# Designing a nanobody against a bacterial BAG domain protein

The target is a BAG domain-containing protein from bacteria, and the sequence used here may be just one domain of it. Its binding site is mostly helical, with hydrophobic side chains set among acidic and basic ones.

Target sequence: MSKEIEEIRSQIDGLVEKVADLAMQDLRDTISAGEEKSSFKEKQLVRVRRSLEKASHLLLGLDE

The binder is a 122-residue nanobody, whose binding loops are called CDR1, CDR2 and CDR3. Residues are numbered sequentially along each chain, without an antibody numbering scheme.

Starting nanobody: QVQLVESGGGSVQPGGSLRLSCVVSGYTISGATMGWFRQVPGKGLEWVSGIRGSRGTAYYADSVKGRFTISQDNAKNTVYLQMNSLKPEDTAMYYCAALIFYPGADSYYVYWGKGTQVTVSS

This is the structural model for those sequences.
């Protein structure tokens, strides 16, 4: 149980890192297109990252 | 206050090398996604390279792959861009950028330096 939980948390942490990559990619694409950044995409990326972090935290609680 | 200060620009002949530095204050770079952009006068910004602070994974634009290397020194809170085999088309103002997710915020934030000039010419 604890080993499997830590494996899942490790995968979630990897996904959190990939959300930062998506944000940088969105910045790159927005600049290349000469457009203003989308507040919708920005807010959605923040929400995704927050949800992943919360999921990881909830899994930590199962070891208690 | 997050501040980014670039340095290390200058003039160099084609085929030469330069190392740019970006010293960050007000935030720990291991929690940020760092990048380099460049701008030729009269043209838009072009993305050059990025590094994910927590793992140090580096990414490059096709035009600089194999010639440029991005790295970071967490102890100095500094990001570097080693530029080798420089070409006249690399002439530009180079900007460091930091992309940061703050806890509890509704947005991520992007901070920019003031830039450092790189000129490649004979």
């Amino acid at each position: 149980m604890s080993k499997e939980i830590e494996e899942i948390r490790s995968q979630i942490d990897g996904l959190v890192e990939k959300v930062a990559d998506l944000a940088m990619q969105d910045l790159r694409d927005t600049i290349s297109a000469g457009e203003e950044k989308s507040s919708f995409k920005e807010k959605q990326l923040v929400r995704v990252r927050r949800s992943l972090e919360k999921a990881s935290h909830l899994l930590l609680g199962l070891d208690e | 206050q997050v501040q980014l200060v670039e340095s290390g620009g200058g003039s160099v002949q084609p085929g030469g090398s330069l190392r740019l530095s970006c010293v960050v204050s007000g935030y720990t770079i291991s929690g940020a996604t760092m990048g380099w952009f460049r701008q030729v006068p009269g043209k838009g910004l072009e993305w050059v390279s990025g590094i994910r602070g927590s793992r140090g994974t580096a990414y490059y634009a096709d035009s600089v792959k194999g010639r440029f290397t991005i790295s970071q020194d967490n102890a100095k809170n500094t990001v570097y861009l080693q530029m080798n085999s420089l070409k006249p088309e690399d002439t530009a103002m180079y900007y460091c950028a930091a992309l940061i997710f703050y806890p509890g915020a509704d947005s991520y934030y992007v901070y920019w330096g003031k830039g450092t000039q790189v000129t490649v010419s004979s």

All structures and binding effects here are computed predictions, not laboratory measurements. Each mutant carries one or more replacements in the nanobody and is compared with the reference, the best design up to that point.

## CDR3 across the target's helices

What does p.Tyr108Gln do? In CDR3, Tyr108 packs against target Ala23 and Glu42 and hydrogen-bonds to target Asp26.

Result: The replacement is predicted to destabilize the complex severely. No reliable binding pose emerges. Glutamine can form hydrogen bonds, but it probably cannot supply the ring's broad packing surface.

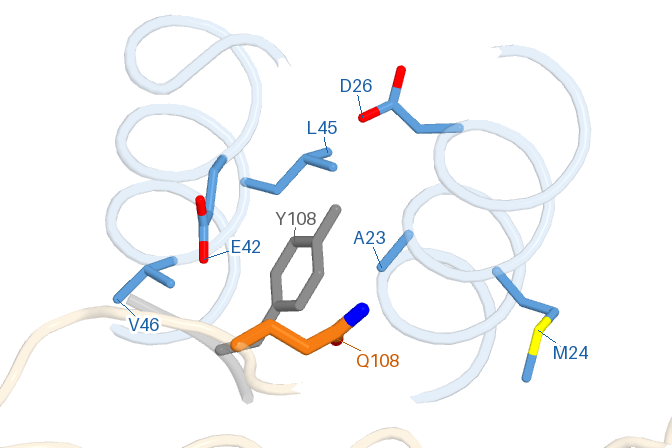
p.Tyr108Gln laid onto the reference pose, with the old side chain gray, the new one orange and target residues, including Ala23, Asp26 and Glu42, blue. The close-ups each come from a single predicted structure, whose polar contacts are dashed; a bond that most other predictions lack is treated as absent in the text.

How does p.Ser107Pro/p.Tyr108Phe fare? Ser107 rests on target Glu42, next to Tyr108 and its contacts with target Ala23, Asp26 and Glu42.

Result: Together, these are predicted to destabilize the complex greatly. The binder's placement becomes uncertain. Proline restricts the backbone and phenylalanine lacks the hydroxyl, so either or both could be responsible.

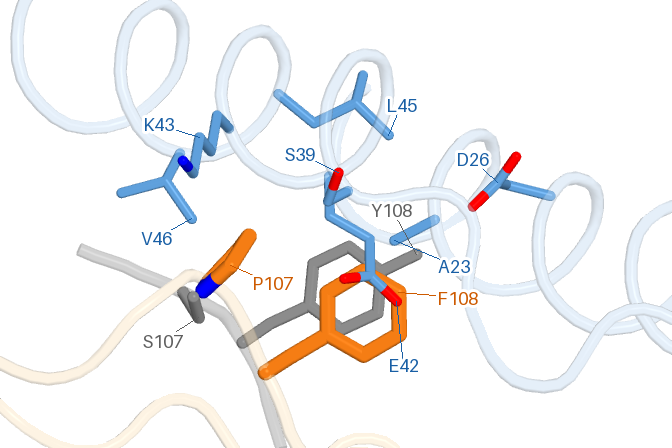
p.Ser107Pro/p.Tyr108Phe with target Ala23, Asp26, Glu42 and neighbors.

What about p.Asp106Gln? This CDR3 aspartate only grazes target Lys43, Val46 and Arg50.

Result: Glutamine is predicted to destabilize the complex sharply. There is no dependable pose, and such faint original contacts do not explain the loss. The negative charge may complement the basic residues nearby, or aspartate may help shape the loop.

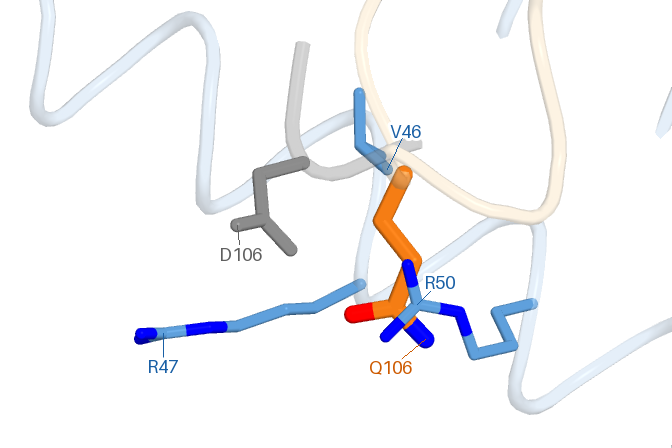
p.Asp106Gln laid onto the reference pose, near target Val46, Arg47 and Arg50.

What happens with p.Phe101His? Phe101, also in CDR3, lies against target Ala20, Ala23, Val46 and Arg49.

Result: This mutant is predicted to destabilize the complex. Its binding geometry is unresolved. Histidine's smaller, more polar ring is probably a poorer match for this largely hydrophobic patch.

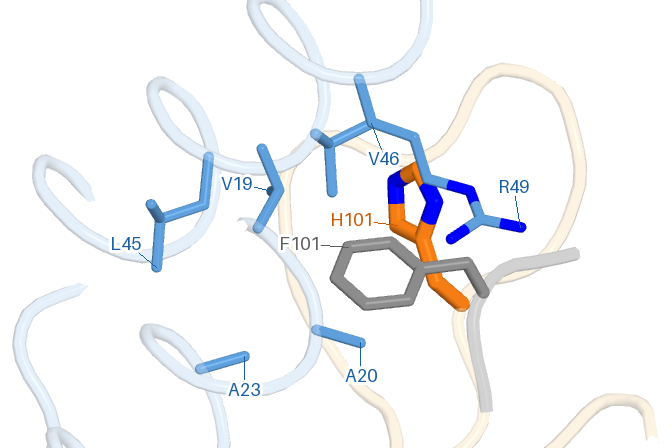
p.Phe101His laid onto the reference pose, among target Ala20, Ala23, Val46 and Arg49.

What is the effect of p.Ser107Tyr? The serine's partner on the target is Glu42.

Result: Predicted stability is essentially unchanged, and the starting design remains the reference. Tyr107 packs on target Ser39 as well as Glu42, and the binder's Tyr108 backbone gains a hydrogen bond to Glu42. There seems to be room for a ring here, but little reward.

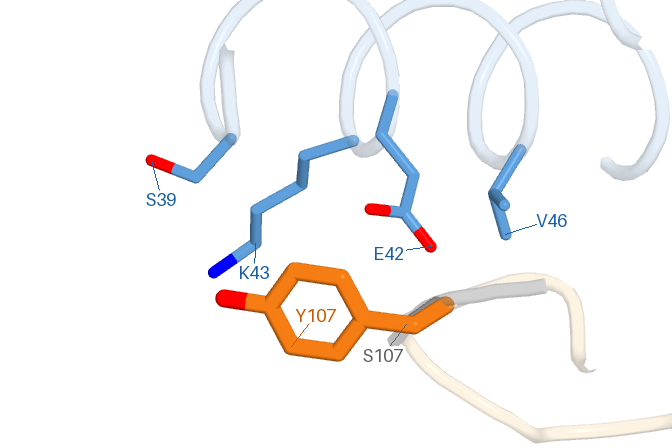
p.Ser107Tyr with target Ser39, Glu42, Lys43 and Val46.

## CDR2 beside Glu17 and Asp21

How does p.Arg52Thr compare? In CDR2, Arg52 packs against target Glu17 and Asp21, forms salt bridges with both, and hydrogen-bonds to the Glu17 backbone.

Result: Threonine is predicted to stabilize the complex, and this mutant becomes the reference. Thr52 still touches target Glu17 and hydrogen-bonds to Asp21. Exposed salt bridges compete with water and tie down a flexible side chain, so a compact polar residue may be the better bargain.

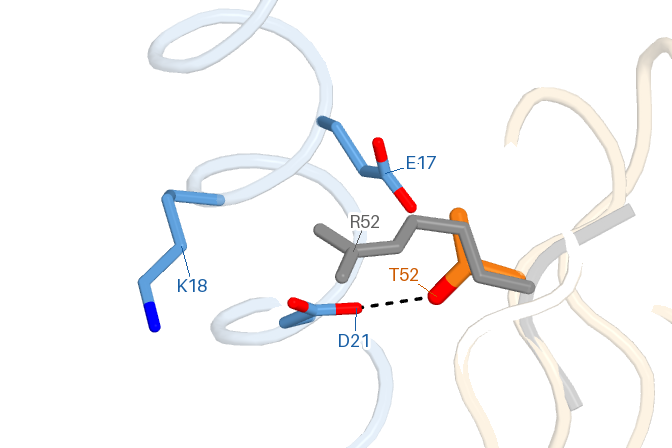
p.Arg52Thr with target Glu17, Lys18 and Asp21.

What does p.Gly53Lys do next door? Gly53 has no lasting contact with the target.

Result: The lysine is predicted to stabilize the complex and is carried forward with Thr52. Lys53 packs on target Glu17 and Ala20, and the backbones of binder residues 53 and 54 now hydrogen-bond to target Asp21. Ser54 also settles against target Glu17 and Lys18, while Thr52 gives up its earlier contacts and Arg55 leaves Glu17. The benefit likely comes from reseating the loop, since the lysine shows no salt bridge.

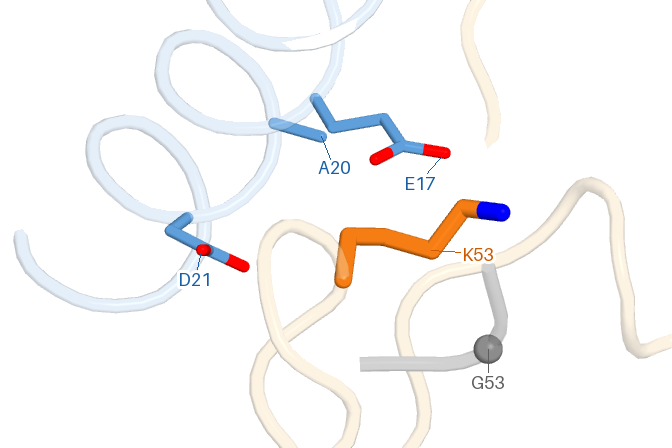
p.Gly53Lys with target Glu17, Ala20 and Asp21, the previous binder laid onto the new pose.

## CDR3 from Phe101 to Val110

How does p.Phe101Met behave? The binder's phenyl ring covers target Ala20, Ala23, Val46 and Arg49.

Result: Methionine is predicted to destabilize the complex. It reaches target Val19 and Leu45 but loses Ala23, and the binder's Tyr108 comes off target Leu45. New hydrogen bonds, from the backbone of residues 101 and 102 to target Arg49 and from Tyr108 to target Asp26, do not compensate. A rigid, flat ring may fit better than a flexible chain.

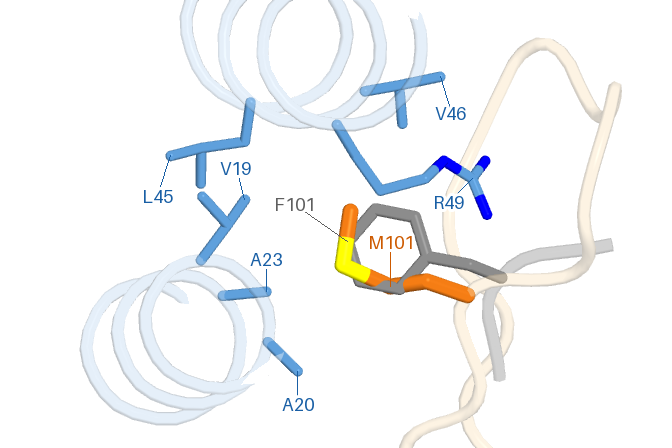
p.Phe101Met among target Val19, Ala20, Ala23, Leu45, Val46 and Arg49.

What follows from p.Ser107Asp? Ser107 sits against target Glu42.

Result: The predicted effect is about neutral, so serine stays. Asp107 forms a salt bridge with target Lys43 but also packs against the like-charged Glu42. Attraction and repulsion plausibly cancel.

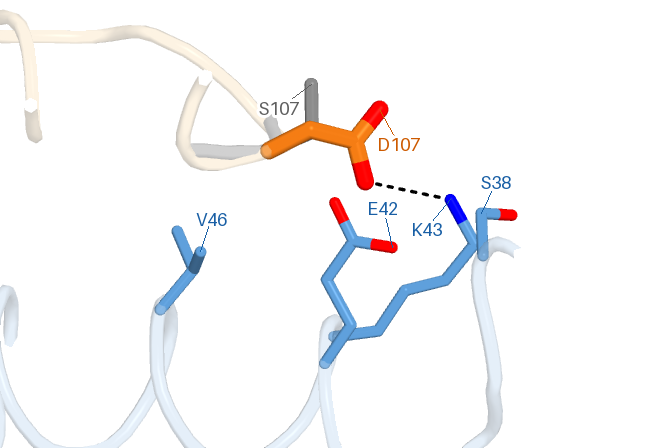
p.Ser107Asp with target Ser38, Glu42, Lys43 and Val46.

What about p.Val110Tyr? Val110, late in CDR3, makes a hydrophobic contact with target Leu27.

Result: Tyrosine here is predicted to destabilize the complex heavily. The mutant cannot be placed with confidence. A space suited to valine may be too tight for a large ring with a polar tip.

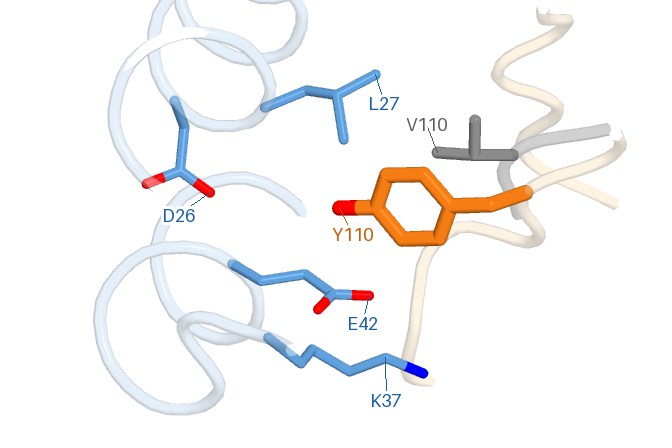
p.Val110Tyr near target Asp26, Leu27, Lys37 and Glu42.

What does p.Phe101Ile/p.Ser107Tyr do? Phe101 contacts target Ala20, Ala23, Val46 and Arg49, while Ser107 contacts target Glu42.

Result: The pair is predicted to destabilize the complex strongly. No convincing pose is found. Tyr107 alone is neutral in the starting design, which casts suspicion on the branched, nonaromatic Ile101, although that replacement is not tested by itself.

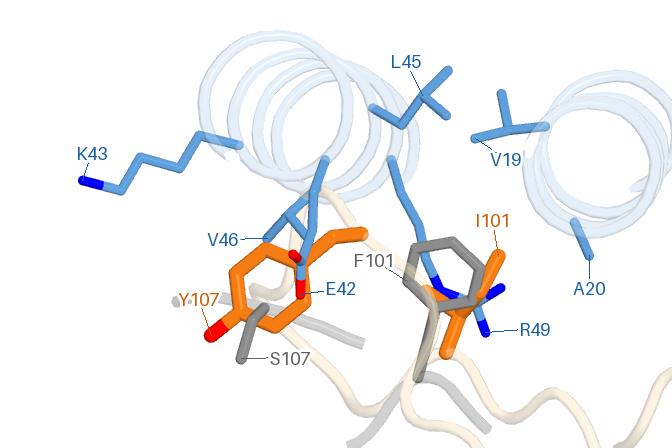
p.Phe101Ile/p.Ser107Tyr laid onto the reference pose, near target Ala20, Glu42, Val46 and Arg49.

And p.Phe101Thr? Again the starting point is the ring against target Ala20, Ala23, Val46 and Arg49.

Result: Threonine is predicted to destabilize the complex by a wide margin. The pose is again uncertain. Small and polar, it probably leaves much of the patch uncovered, in keeping with a preference for a large nonpolar ring.

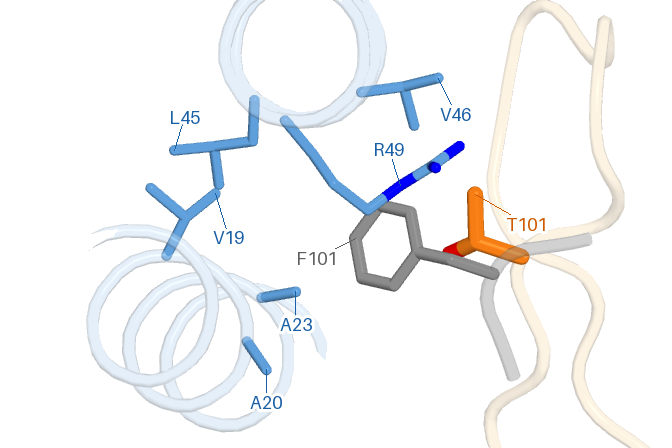
p.Phe101Thr laid out with target Ala20, Ala23, Val46 and Arg49 around it.

## The three loops around the site

What happens with p.Thr52Arg, now that Lys53 is present? In the reference, this CDR2 threonine just brushes target Asp21.

Result: Restoring arginine is predicted to destabilize the complex substantially. Arg52 packs on target Glu17 and regains its salt bridge to Asp21, and Tyr108 hydrogen-bonds to target Asp26. However, the backbones of residues 53 and 54 release Asp21, Ser54 leaves target Lys18, and Lys53 ends up near the like-charged target Arg49. Arginine seems to displace a more favorable loop arrangement.

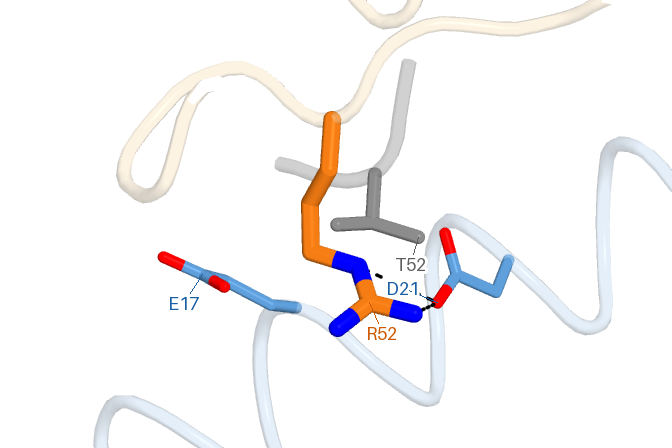
p.Thr52Arg with target Glu17 and Asp21, the previous binder laid onto the new pose.

How does p.Gly35Ser fare? Gly35 in CDR1 makes only glancing contact with target Met24.

Result: Serine is predicted to destabilize the complex markedly. Ser35 packs on Met24, and Tyr108 hydrogen-bonds to target Asp26, but CDR2 again loses its backbone bonds to target Asp21 and its contact with target Lys18. Even a small side chain here may act as a wedge that shifts the binder.

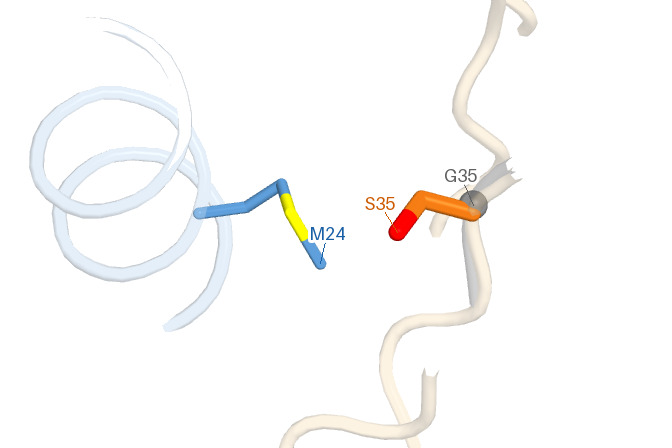
p.Gly35Ser beside target Met24.

What is the effect of p.Ser54Trp/p.Tyr59Glu in CDR2? Ser54 packs on target Glu17 and Lys18 and hydrogen-bonds to Asp21 through both backbone and side chain. Tyr59 now leans on target Arg28.

Result: This combination is predicted to stabilize the complex and becomes the reference. Trp54 covers target Gly14 and Lys18 while keeping the backbone bond to Asp21. Glu59 forms a salt bridge with target Arg28, and Ser107 gains a hydrogen bond to target Glu42. Glycine leaves open helix surface that may suit a broad ring, and glutamate complements arginine, but their contributions cannot be separated.

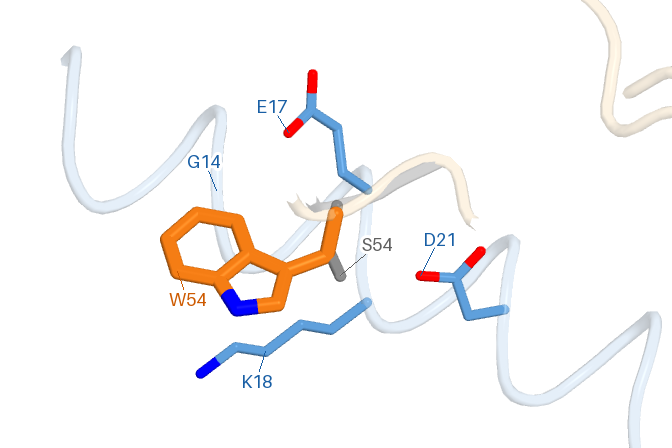
The p.Ser54Trp replacement with target Gly14, Glu17, Lys18 and Asp21.

What does p.Ser107Gly do? Back in CDR3, Ser107 now hydrogen-bonds to target Glu42.

Result: Little changes in predicted stability, and the reference keeps its serine. Gly107 scarcely reaches target Glu42 and Val46. The binder's Asp106 loses a salt bridge to target Arg50, and Tyr108 loses contact with target Leu45. The contacts do not explain why these losses cost so little.

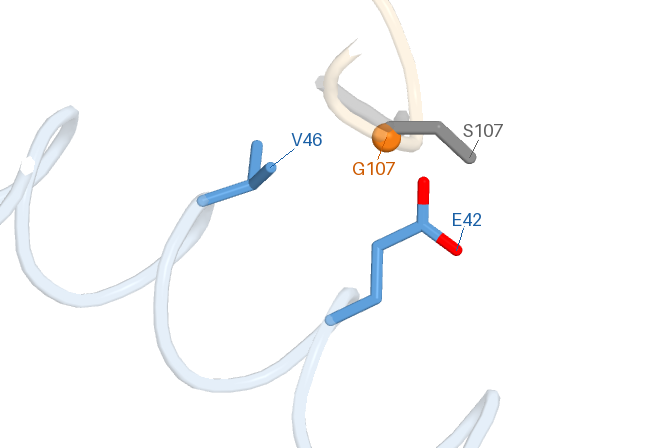
p.Ser107Gly with target Glu42 and Val46.

## The whole interface

The best design carries p.Arg52Thr/p.Gly53Lys/p.Ser54Trp/p.Tyr59Glu, all in CDR2. It is predicted to form a far more stable complex than the starting nanobody, with a confidently modelled interface.

Final nanobody: QVQLVESGGGSVQPGGSLRLSCVVSGYTISGATMGWFRQVPGKGLEWVSGITKWRGTAEYADSVKGRFTISQDNAKNTVYLQMNSLKPEDTAMYYCAALIFYPGADSYYVYWGKGTQVTVSS

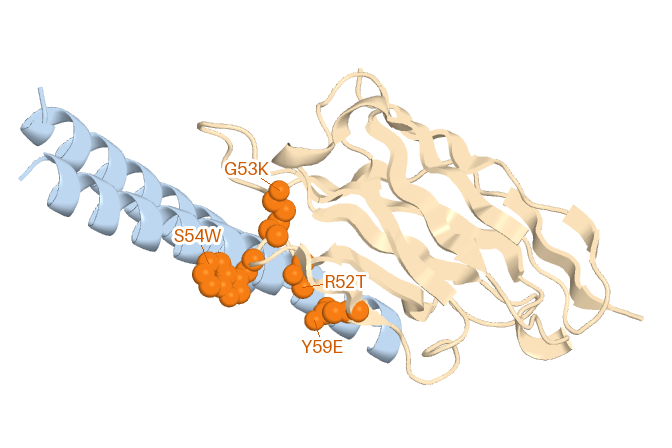
The final complex, with the target pale blue, the binder pale orange and side chains that differ from the start as orange spheres.

The predictions favor a hydrophobic center. Binder Phe101 covers target Ala20, Ala23, Val46 and Arg49, and Tyr108 covers target Ala23, Glu42 and Leu45; both positions appear to need their rings. Binder Thr33 and Leu99 meet target Met24, while framework residues Phe37, Leu45, Trp47 and Trp112 pack along target Leu27, Arg28 and Ile31, though none of these binder positions is varied here. Close by, the predictions prefer glycine at binder position 35 and the compact valine at 110.

In CDR2, they favor a short residue at 52 and lysine at 53, letting the loop's backbone hydrogen-bond to target Asp21. Tryptophan at 54, over target Gly14 and Lys18, is favored as a pair with glutamate at 59, opposite target Arg28. In CDR3, Asp106 near target Arg50 is worth keeping, whereas position 107 accepts tyrosine, aspartate or glycine with no clear gain.

The changes to avoid are arginine at 52, added bulk at 35 or 110, glutamine at 106, and loss of the native rings at 101 and 108. A new contact is not enough on its own: on this target, several mutants gain one while disturbing the fit elsewhere, and are predicted to bind less well.